# Substitutions in a minibinder against a YdhG-like domain protein

The starting design is an 84-residue helical minibinder that rests against a YdhG-like domain-containing protein from Bacteroidota. All structures and binding effects described here are computed, not measured.

Target sequence: MTNVDAYITNIEGTQGEIMTVLNDIIMNNDRMESKLRYGIPFYFQKSWVCYLNPLKMGGIELCFLRAIELSNENGLLDFKKRKQVAGITYSSLEDINLTHLIPVIQEALILDESVKYESKRNK

Starting design: MSLEDIIVEAFARNPEPLVRLIRLIARRARENGGARELQRVRRSFFDFFAAGDNREEKIRYARRIVRRAERDFGLTLEEIEETL

Computed backbone of the complex, before any changes:
């Protein structure tokens, strides 16, 4: 049982429930690892991919550290006033849609595996 | 209609109680061991969520989770019902 698992188990209410589901979806990737950073769950394979941010008003934002490099085809990633990080905000379990979420996670994992930032430029 | 049937049909209708069950199972695994068994539960829970609007599949995976909760974590149907 990871330190992230213990952290999430201790979060009460809807935030704990949302984190439980999101953590399960994220960790359904065999090479994904989790660690607490800054007191919240962070997820990485080769480098940091995403994190779960409990919001003061309630709900959870799933944030992607390299969101500016992702396609954002479905418009799910909200940058707010941030330049590189963007996230998806979940206020209830009903807001979690795997059909929309899985492609974002997979794109982020492909990005993480790429050495290349330069790969695109060496074509 | 069995108590198991009532529980799994309720989980298929509203997943919030099922999430409470997952958290209860995780707590038992921390206290008594069962990390492999917990991983099996988590895979079934992922499949439950992935089933989307397919109620028959949601019932199937929910029933699997309930039976694993009983078999591997010593939860009774009455304790599981309390998550509803």

The binder presents its second and third helices to a mostly helical surface. On helix 2, Val19 sits among target Glu17, Thr20, Val21 and Leu93, while Arg23 hydrogen-bonds to the target's backbone. Binder Glu16 lies near target Glu17, which forms a salt bridge with binder Arg20, and binder Arg30 rests on target Met1. On helix 3, Arg42 pairs with target Asp5, and Phe45, Phe46 and Phe49 cover a largely nonpolar patch that includes target Val21, Ile25, Leu98 and Ile102.

Each variant is built on the running best and compared with it, beginning with the starting design.

## Phe45→Arg

For Phe45→Arg in helix 3, predicted binding moves downward. The original ring lies against target Val21 and Asp24, and with arginine the model finds no reliable placement for the binder. Arginine could in principle pair with the aspartate, but its charged tip is probably a poor cover for the valine. Phe45 stays.

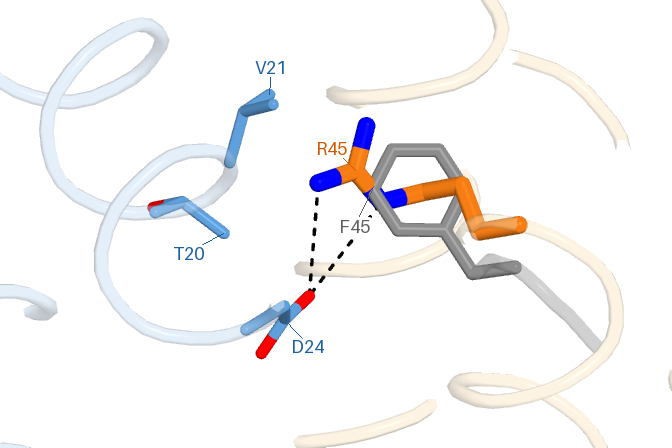
Phe45→Arg beside target Thr20, Val21 and Asp24, with the old side chain in gray, the new one in orange and target residues in blue. Only one of the repeated predictions is pictured each time, with dashes for its possible hydrogen bonds; the description keeps to bonds found in a majority of the models.

## Val19→Gln and Leu38→Phe

The model suggests that Val19→Gln with Leu38→Phe leaves affinity lower than before. Val19 nestles among target Glu17, Thr20, Val21 and Leu93, whereas Leu38, on helix 3, only grazes target Met1. The variant has no dependable pose and is set aside. A longer, polar side chain may fit badly at position 19, though either substitution could be responsible.

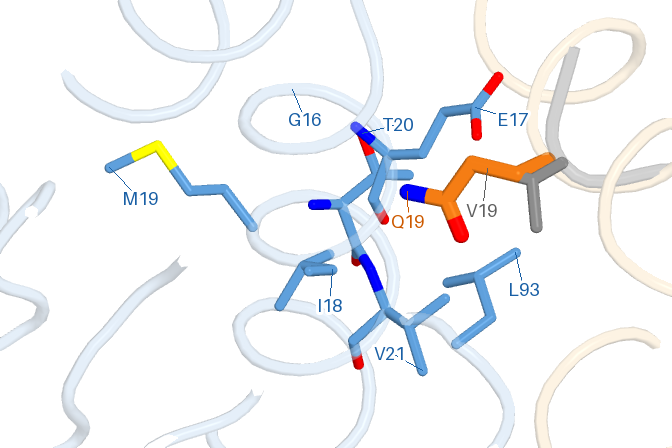
Val19→Gln, overlaid on the earlier pose, near target Glu17, Thr20, Val21 and Leu93.

## Arg42→His and Phe45→Tyr

Engineered into the running best, Arg42→His and Phe45→Tyr loosen predicted binding. The new arrangement is uncertain, so only the old contacts offer clues. Histidine, shorter and mostly neutral, is unlikely to keep the salt bridge to target Asp5, and tyrosine adds a hydroxyl to a ring that lies on target Val21 and Asp24. Neither is kept.

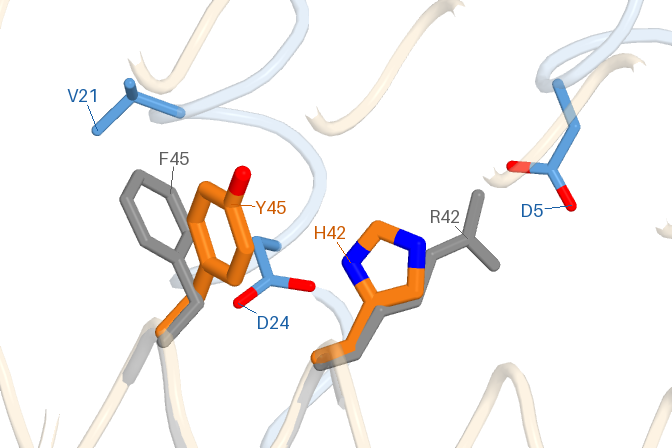
Arg42→His and Phe45→Tyr, overlaid on the earlier pose, with target Asp5, Val21 and Asp24.

## Glu16→Arg and Arg42→Ser

With Glu16→Arg and Arg42→Ser, the direction of computed binding is downward, and the pair is dropped. Arginine at position 16 should relieve repulsion from target Glu17, but serine at 42 cannot form a salt bridge with target Asp5. The loss may outweigh the relief, although the model gives no trustworthy structure to check this against.

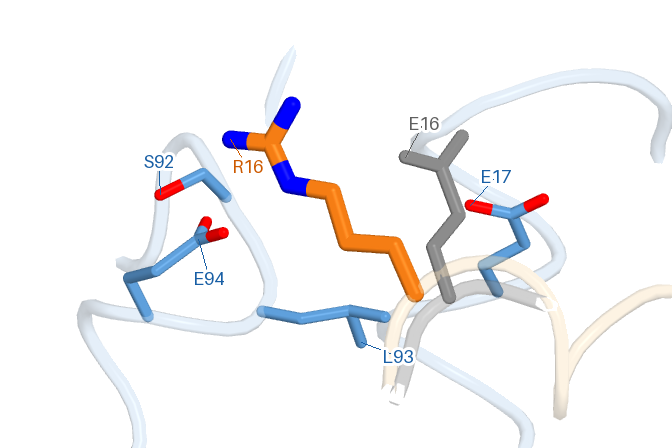
Glu16→Arg, overlaid on the earlier pose, near target Glu17, Leu93 and Glu94.

## Val19→Phe and Arg27→Lys

The model suggests that Val19→Phe with Arg27→Lys, both in helix 2, lowers affinity. The binder no longer settles into a clear position. A phenyl ring may be too bulky for valine's place by target Thr20 and Val21. Arg27 only brushes target Thr9 in the starting design, but its replacement could also matter. The running best is unchanged.

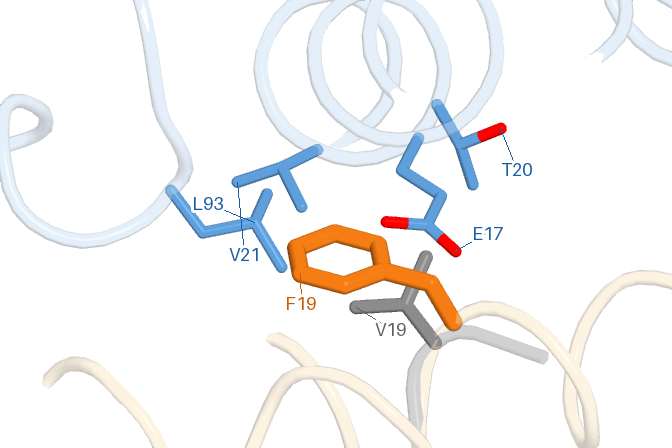
Val19→Phe, overlaid on the earlier pose, among target Glu17, Thr20, Val21 and Leu93.

## Val19→Ser

Introduced alone, Val19→Ser loosens modelled binding and is not kept. Its pose is unresolved, but a small, polar serine would offer little to target Val21 and Leu93. Together with the glutamine and phenylalanine variants, this suggests that position 19 suits a compact hydrophobic side chain.

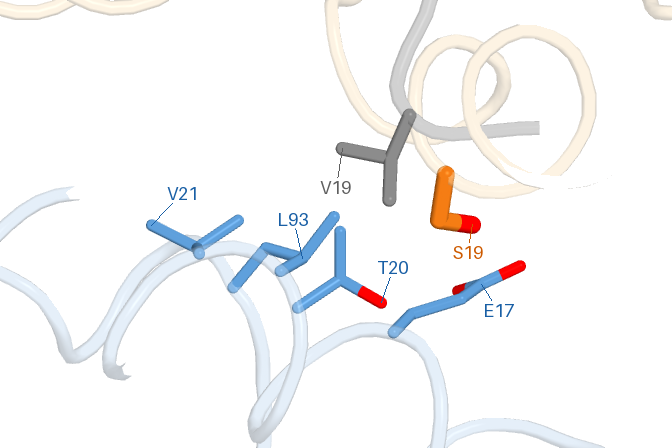
Val19→Ser, overlaid on the earlier pose, among target Glu17, Thr20, Val21 and Leu93.

## Phe46→Ala

For Phe46→Ala in helix 3, predicted binding goes down. The ring spans target Ile25, Asn28, Leu98 and Ile102, and without it the model cannot place the binder reliably. Alanine's methyl group presumably leaves this mostly hydrophobic site unfilled. The starting design remains the running best.

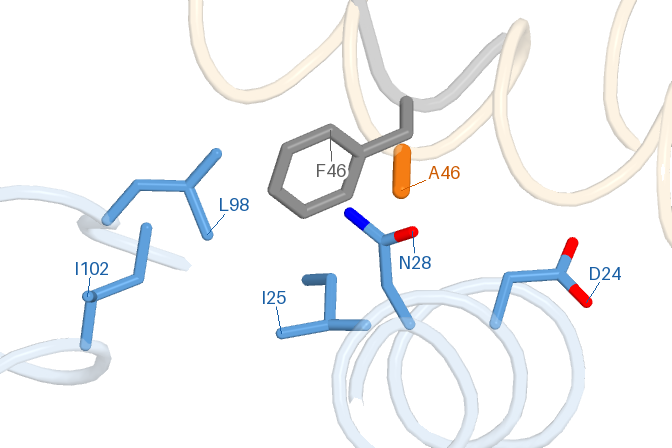
Phe46→Ala with target Ile25, Asn28, Leu98 and Ile102.

## Glu16→Arg and Arg30→Leu

The model suggests that Glu16→Arg with Arg30→Leu, at opposite ends of helix 2, leaves affinity far higher than before. Arg16 still lies against target Glu17 and Leu93, but a salt bridge to Glu17 replaces the meeting of like charges. Where Arg30 rested only on target Met1, Leu30 also reaches Asp5, Ala6 and Thr9. Binder Ala29, Ala35 and Leu38 now close around that methionine as well.

Matched charges and fuller nonpolar packing plausibly both contribute, though this variant cannot separate them. It becomes the running best.

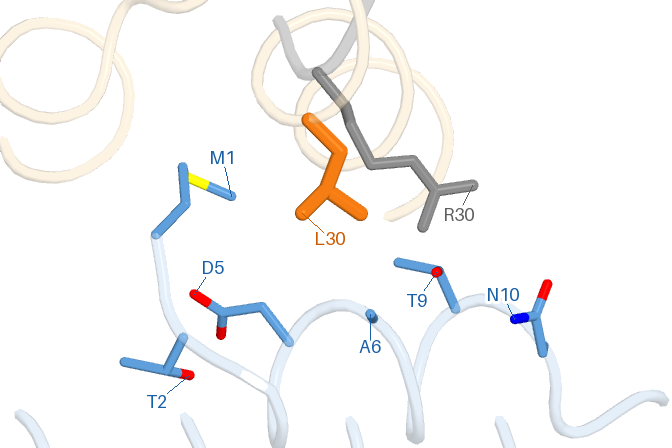
Arg30→Leu with target Met1, Asp5, Ala6 and Thr9.

## Phe45→Leu and Phe46→Met

Engineered into the running best, Phe45→Leu and Phe46→Met greatly loosen predicted binding. Leu45 loses target Val21 and hardly reaches Asp24. Met46 keeps the ring's packing partners but lacks its backbone hydrogen bond to target Asp24.

Binder Arg42 gains a salt bridge to that aspartate, yet binder Arg16, Arg27 and Leu30 lose packing against target Glu17, Thr9 and Asp5, respectively. The aromatic pair may therefore help seat the whole interface, and both rings stay.

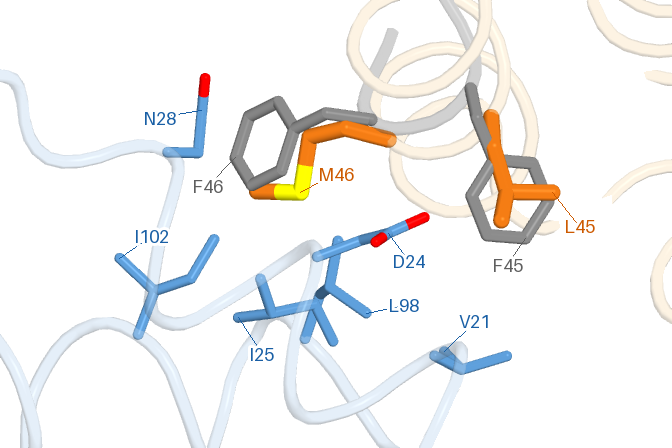
Phe45→Leu and Phe46→Met with target Val21, Asp24, Ile25, Asn28, Leu98 and Ile102.

## Leu30→Arg and Ile65→Leu

With Leu30→Arg and Ile65→Leu, computed binding moves sharply downward. Arg30 hydrogen-bonds to target Asn10 but gives up Asp5 and Thr9, and binder Ala29, Ala35 and Leu38 lose their hold on target Met1. Position 65, in helix 4, makes no lasting target contact with either side chain. Position 30 is thus the likelier cause, although an effect of Leu65 on the fold is not excluded. Both substitutions are dropped.

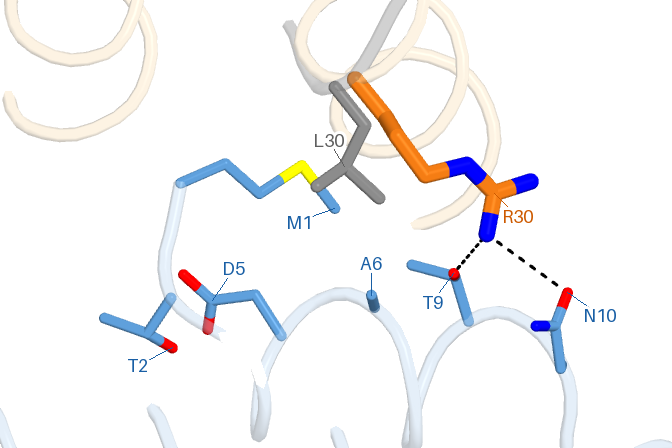
Leu30→Arg with target Met1, Asp5, Ala6, Thr9 and Asn10.

## Arg27→Leu

The model suggests that Arg27→Leu leaves affinity far lower. In the running best, this helix 2 arginine both lies against target Thr9 and hydrogen-bonds to its backbone. Leucine keeps the packing, but its side chain has no hydrogen-bond donor, which probably explains the loss. Arg27 stays.

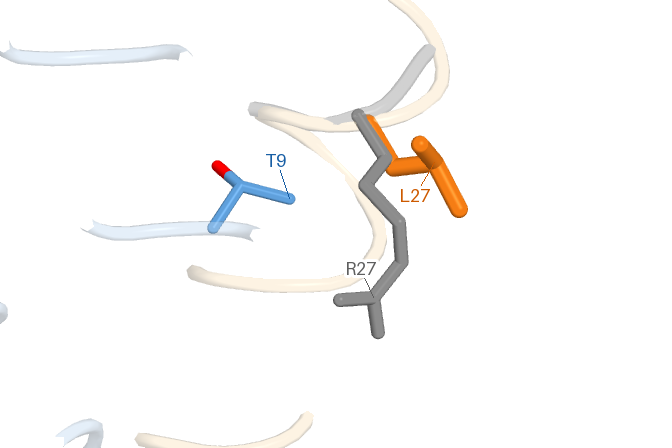
Arg27→Leu beside target Thr9.

## Phe46→Asp and Phe49→His

Built into helix 3, Phe46→Asp and Phe49→His are predicted to loosen binding severely. Phe46 covers target Ile25, Leu98 and Ile102, while Phe49 meets Val21, Ile96 and Leu98. No credible pose emerges for the variant, and it is discarded. Burying a carboxylate and a polar ring here would likely strip them of water with little in return.

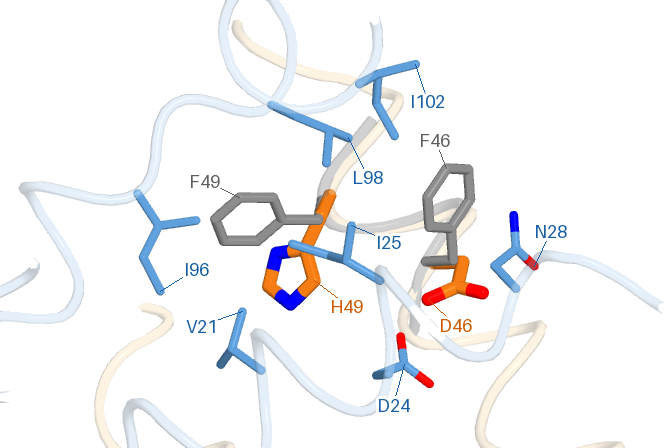
Phe46→Asp and Phe49→His, overlaid on the earlier pose, with target Val21, Ile25, Ile96, Leu98 and Ile102.

## Pro15→Leu

For Pro15→Leu, early in helix 2, predicted binding moves upward. Proline has no consistent contact with the target, whereas leucine reaches target Leu93. Elsewhere, binder Arg42 gains a salt bridge to target Asp24 as binder Phe46 loses its backbone hydrogen bond to that residue. The benefit may come from the added hydrophobic contact or from a subtle reseating of the helices. This variant becomes the running best.

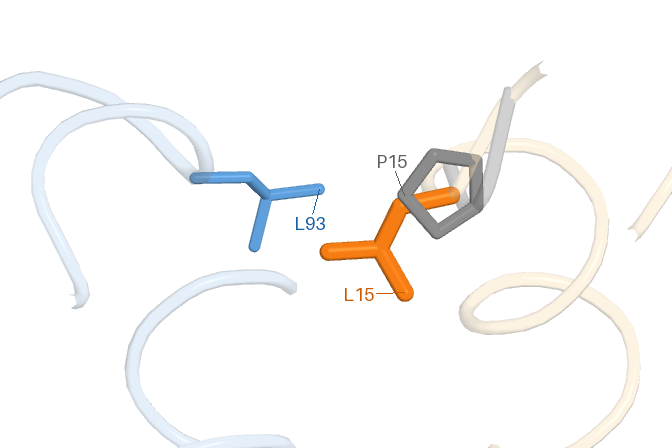
Pro15→Leu beside target Leu93.

## Ile22→Met and Phe49→Leu

The model suggests that Ile22→Met in helix 2, with Phe49→Leu in helix 3, leaves affinity higher than before. Ile22 rests on target Thr20, while Met22 only skims Thr20 and Asp24. Phe49 at this stage touches target Ile25, Ile96 and Leu98, of which Leu49 keeps just Ile25. Binder Leu15 also loses target Leu93. These thinner contacts do not explain the gain. Both substitutions are carried forward.

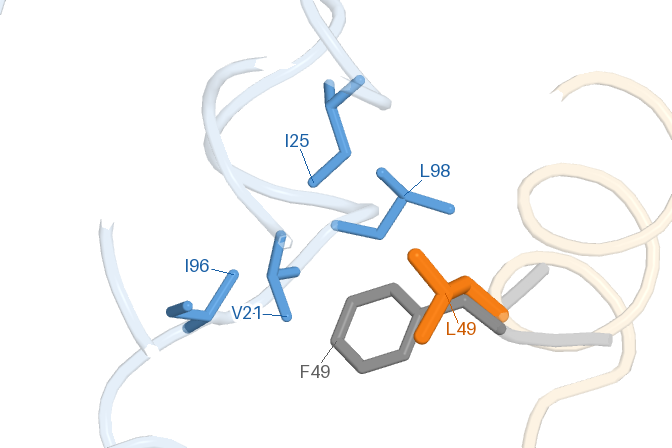
Phe49→Leu with target Val21, Ile25, Ile96 and Leu98.

## Arg16→Glu

Engineered into the running best, Arg16→Glu loosens modelled binding. Packing against target Glu17 and Leu93 persists, but the salt bridge gives way to neighboring negative charges. This single substitution supports a preference for positive charge here, and implies that serine was the likelier liability when Glu16→Arg came with Arg42→Ser. Arg16 stays.

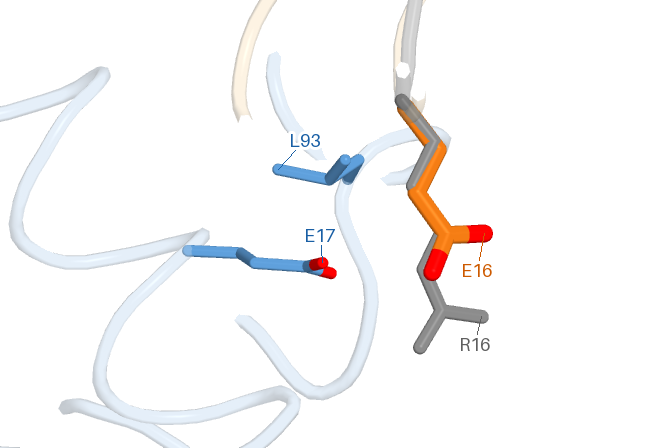
Arg16→Glu with target Glu17 and Leu93.

## Arg23→Ala

For Arg23→Ala, predicted binding falls steeply. From the middle of helix 2, arginine hydrogen-bonds to the backbone of target Ile8, Thr9, Ile11 and Gly16, and also to Thr20. Alanine manages only a glancing touch on target Thr9. A new salt bridge between binder Arg16 and target Glu94 apparently cannot make up for that network, so Arg23 is retained.

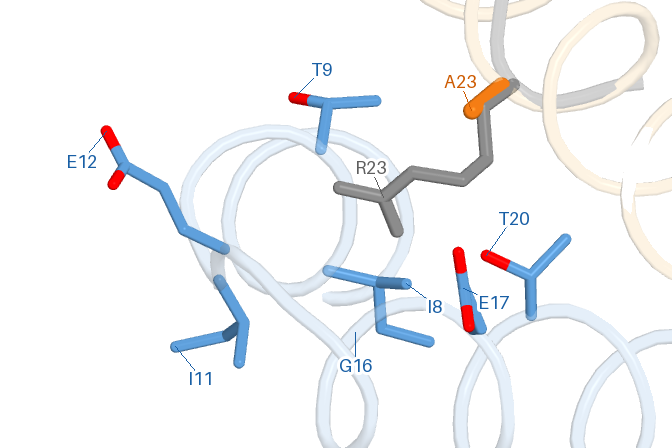
Arg23→Ala with target Ile8, Thr9, Ile11, Gly16 and Thr20.

## Arg16→His and Arg23→Leu

The model suggests that Arg16→His with Arg23→Leu leaves affinity far lower than before. His16 keeps target Leu93 and hydrogen-bonds to Glu94, but forfeits the salt bridge to Glu17. Leu23 only grazes target Thr9, Glu17 and Thr20, and binder Arg42 loses its pairing with target Asp24. The substitutions cannot be weighed separately, but nonpolar bulk seems no replacement for the hydrogen bonds of Arg23. Neither is kept.

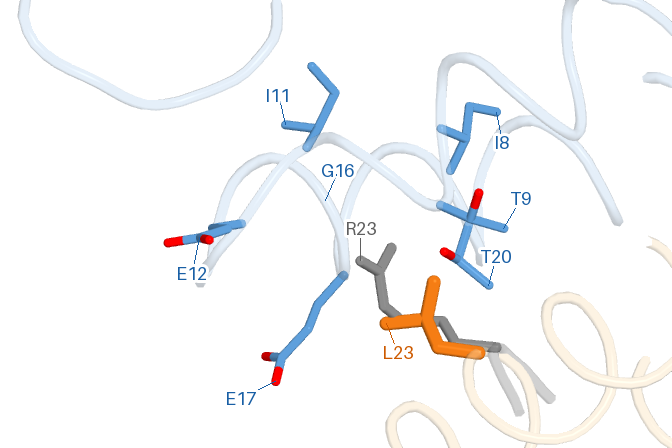
Arg23→Leu with target Ile8, Thr9, Ile11, Gly16, Glu17 and Thr20.

## The resulting design

The best design overall carries Pro15→Leu, Glu16→Arg, Ile22→Met, Arg30→Leu and Phe49→Leu. It is predicted to bind far better than the starting design, and its interface is modelled with confidence.

Final sequence: MSLEDIIVEAFARNLRPLVRLMRLIARRALENGGARELQRVRRSFFDFLAAGDNREEKIRYARRIVRRAERDFGLTLEEIEETL

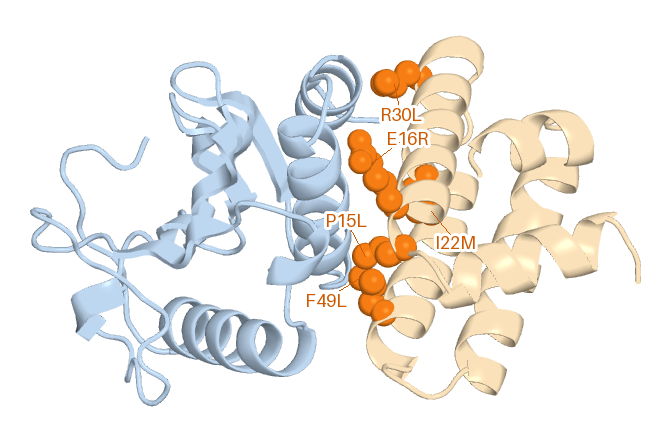
The final complex, with the target in pale blue, the binder in pale orange and side chains that differ from the start as orange spheres.

## What this target wants from a binder

Along binder helix 2, the predictions favor arginine where it has a well-placed partner: position 16 opposite target Glu17, position 23 against the target backbone around Ile8 to Gly16, and position 27 at the backbone of target Thr9. They favor a compact hydrophobic valine at 19, and leucine at 30, where it joins the nonpolar cluster around target Met1.

Along helix 3, they favor phenylalanine at 45 and 46, over target Val21, Ile25, Leu98 and Ile102. Arginine at 42 appears to suit target Asp5 and Asp24, although it is only replaced alongside other substitutions. Binder Leu15 and the Met22 and Leu49 pair are also preferred, for less clear reasons.

The predictions argue against a negative charge facing target Glu17, against side chains that cannot donate hydrogen bonds at binder positions 23 and 27, and against small or charged residues in place of the rings at 45 and 46. Polar or bulky residues at binder position 19, and arginine at 30, are probably best avoided too.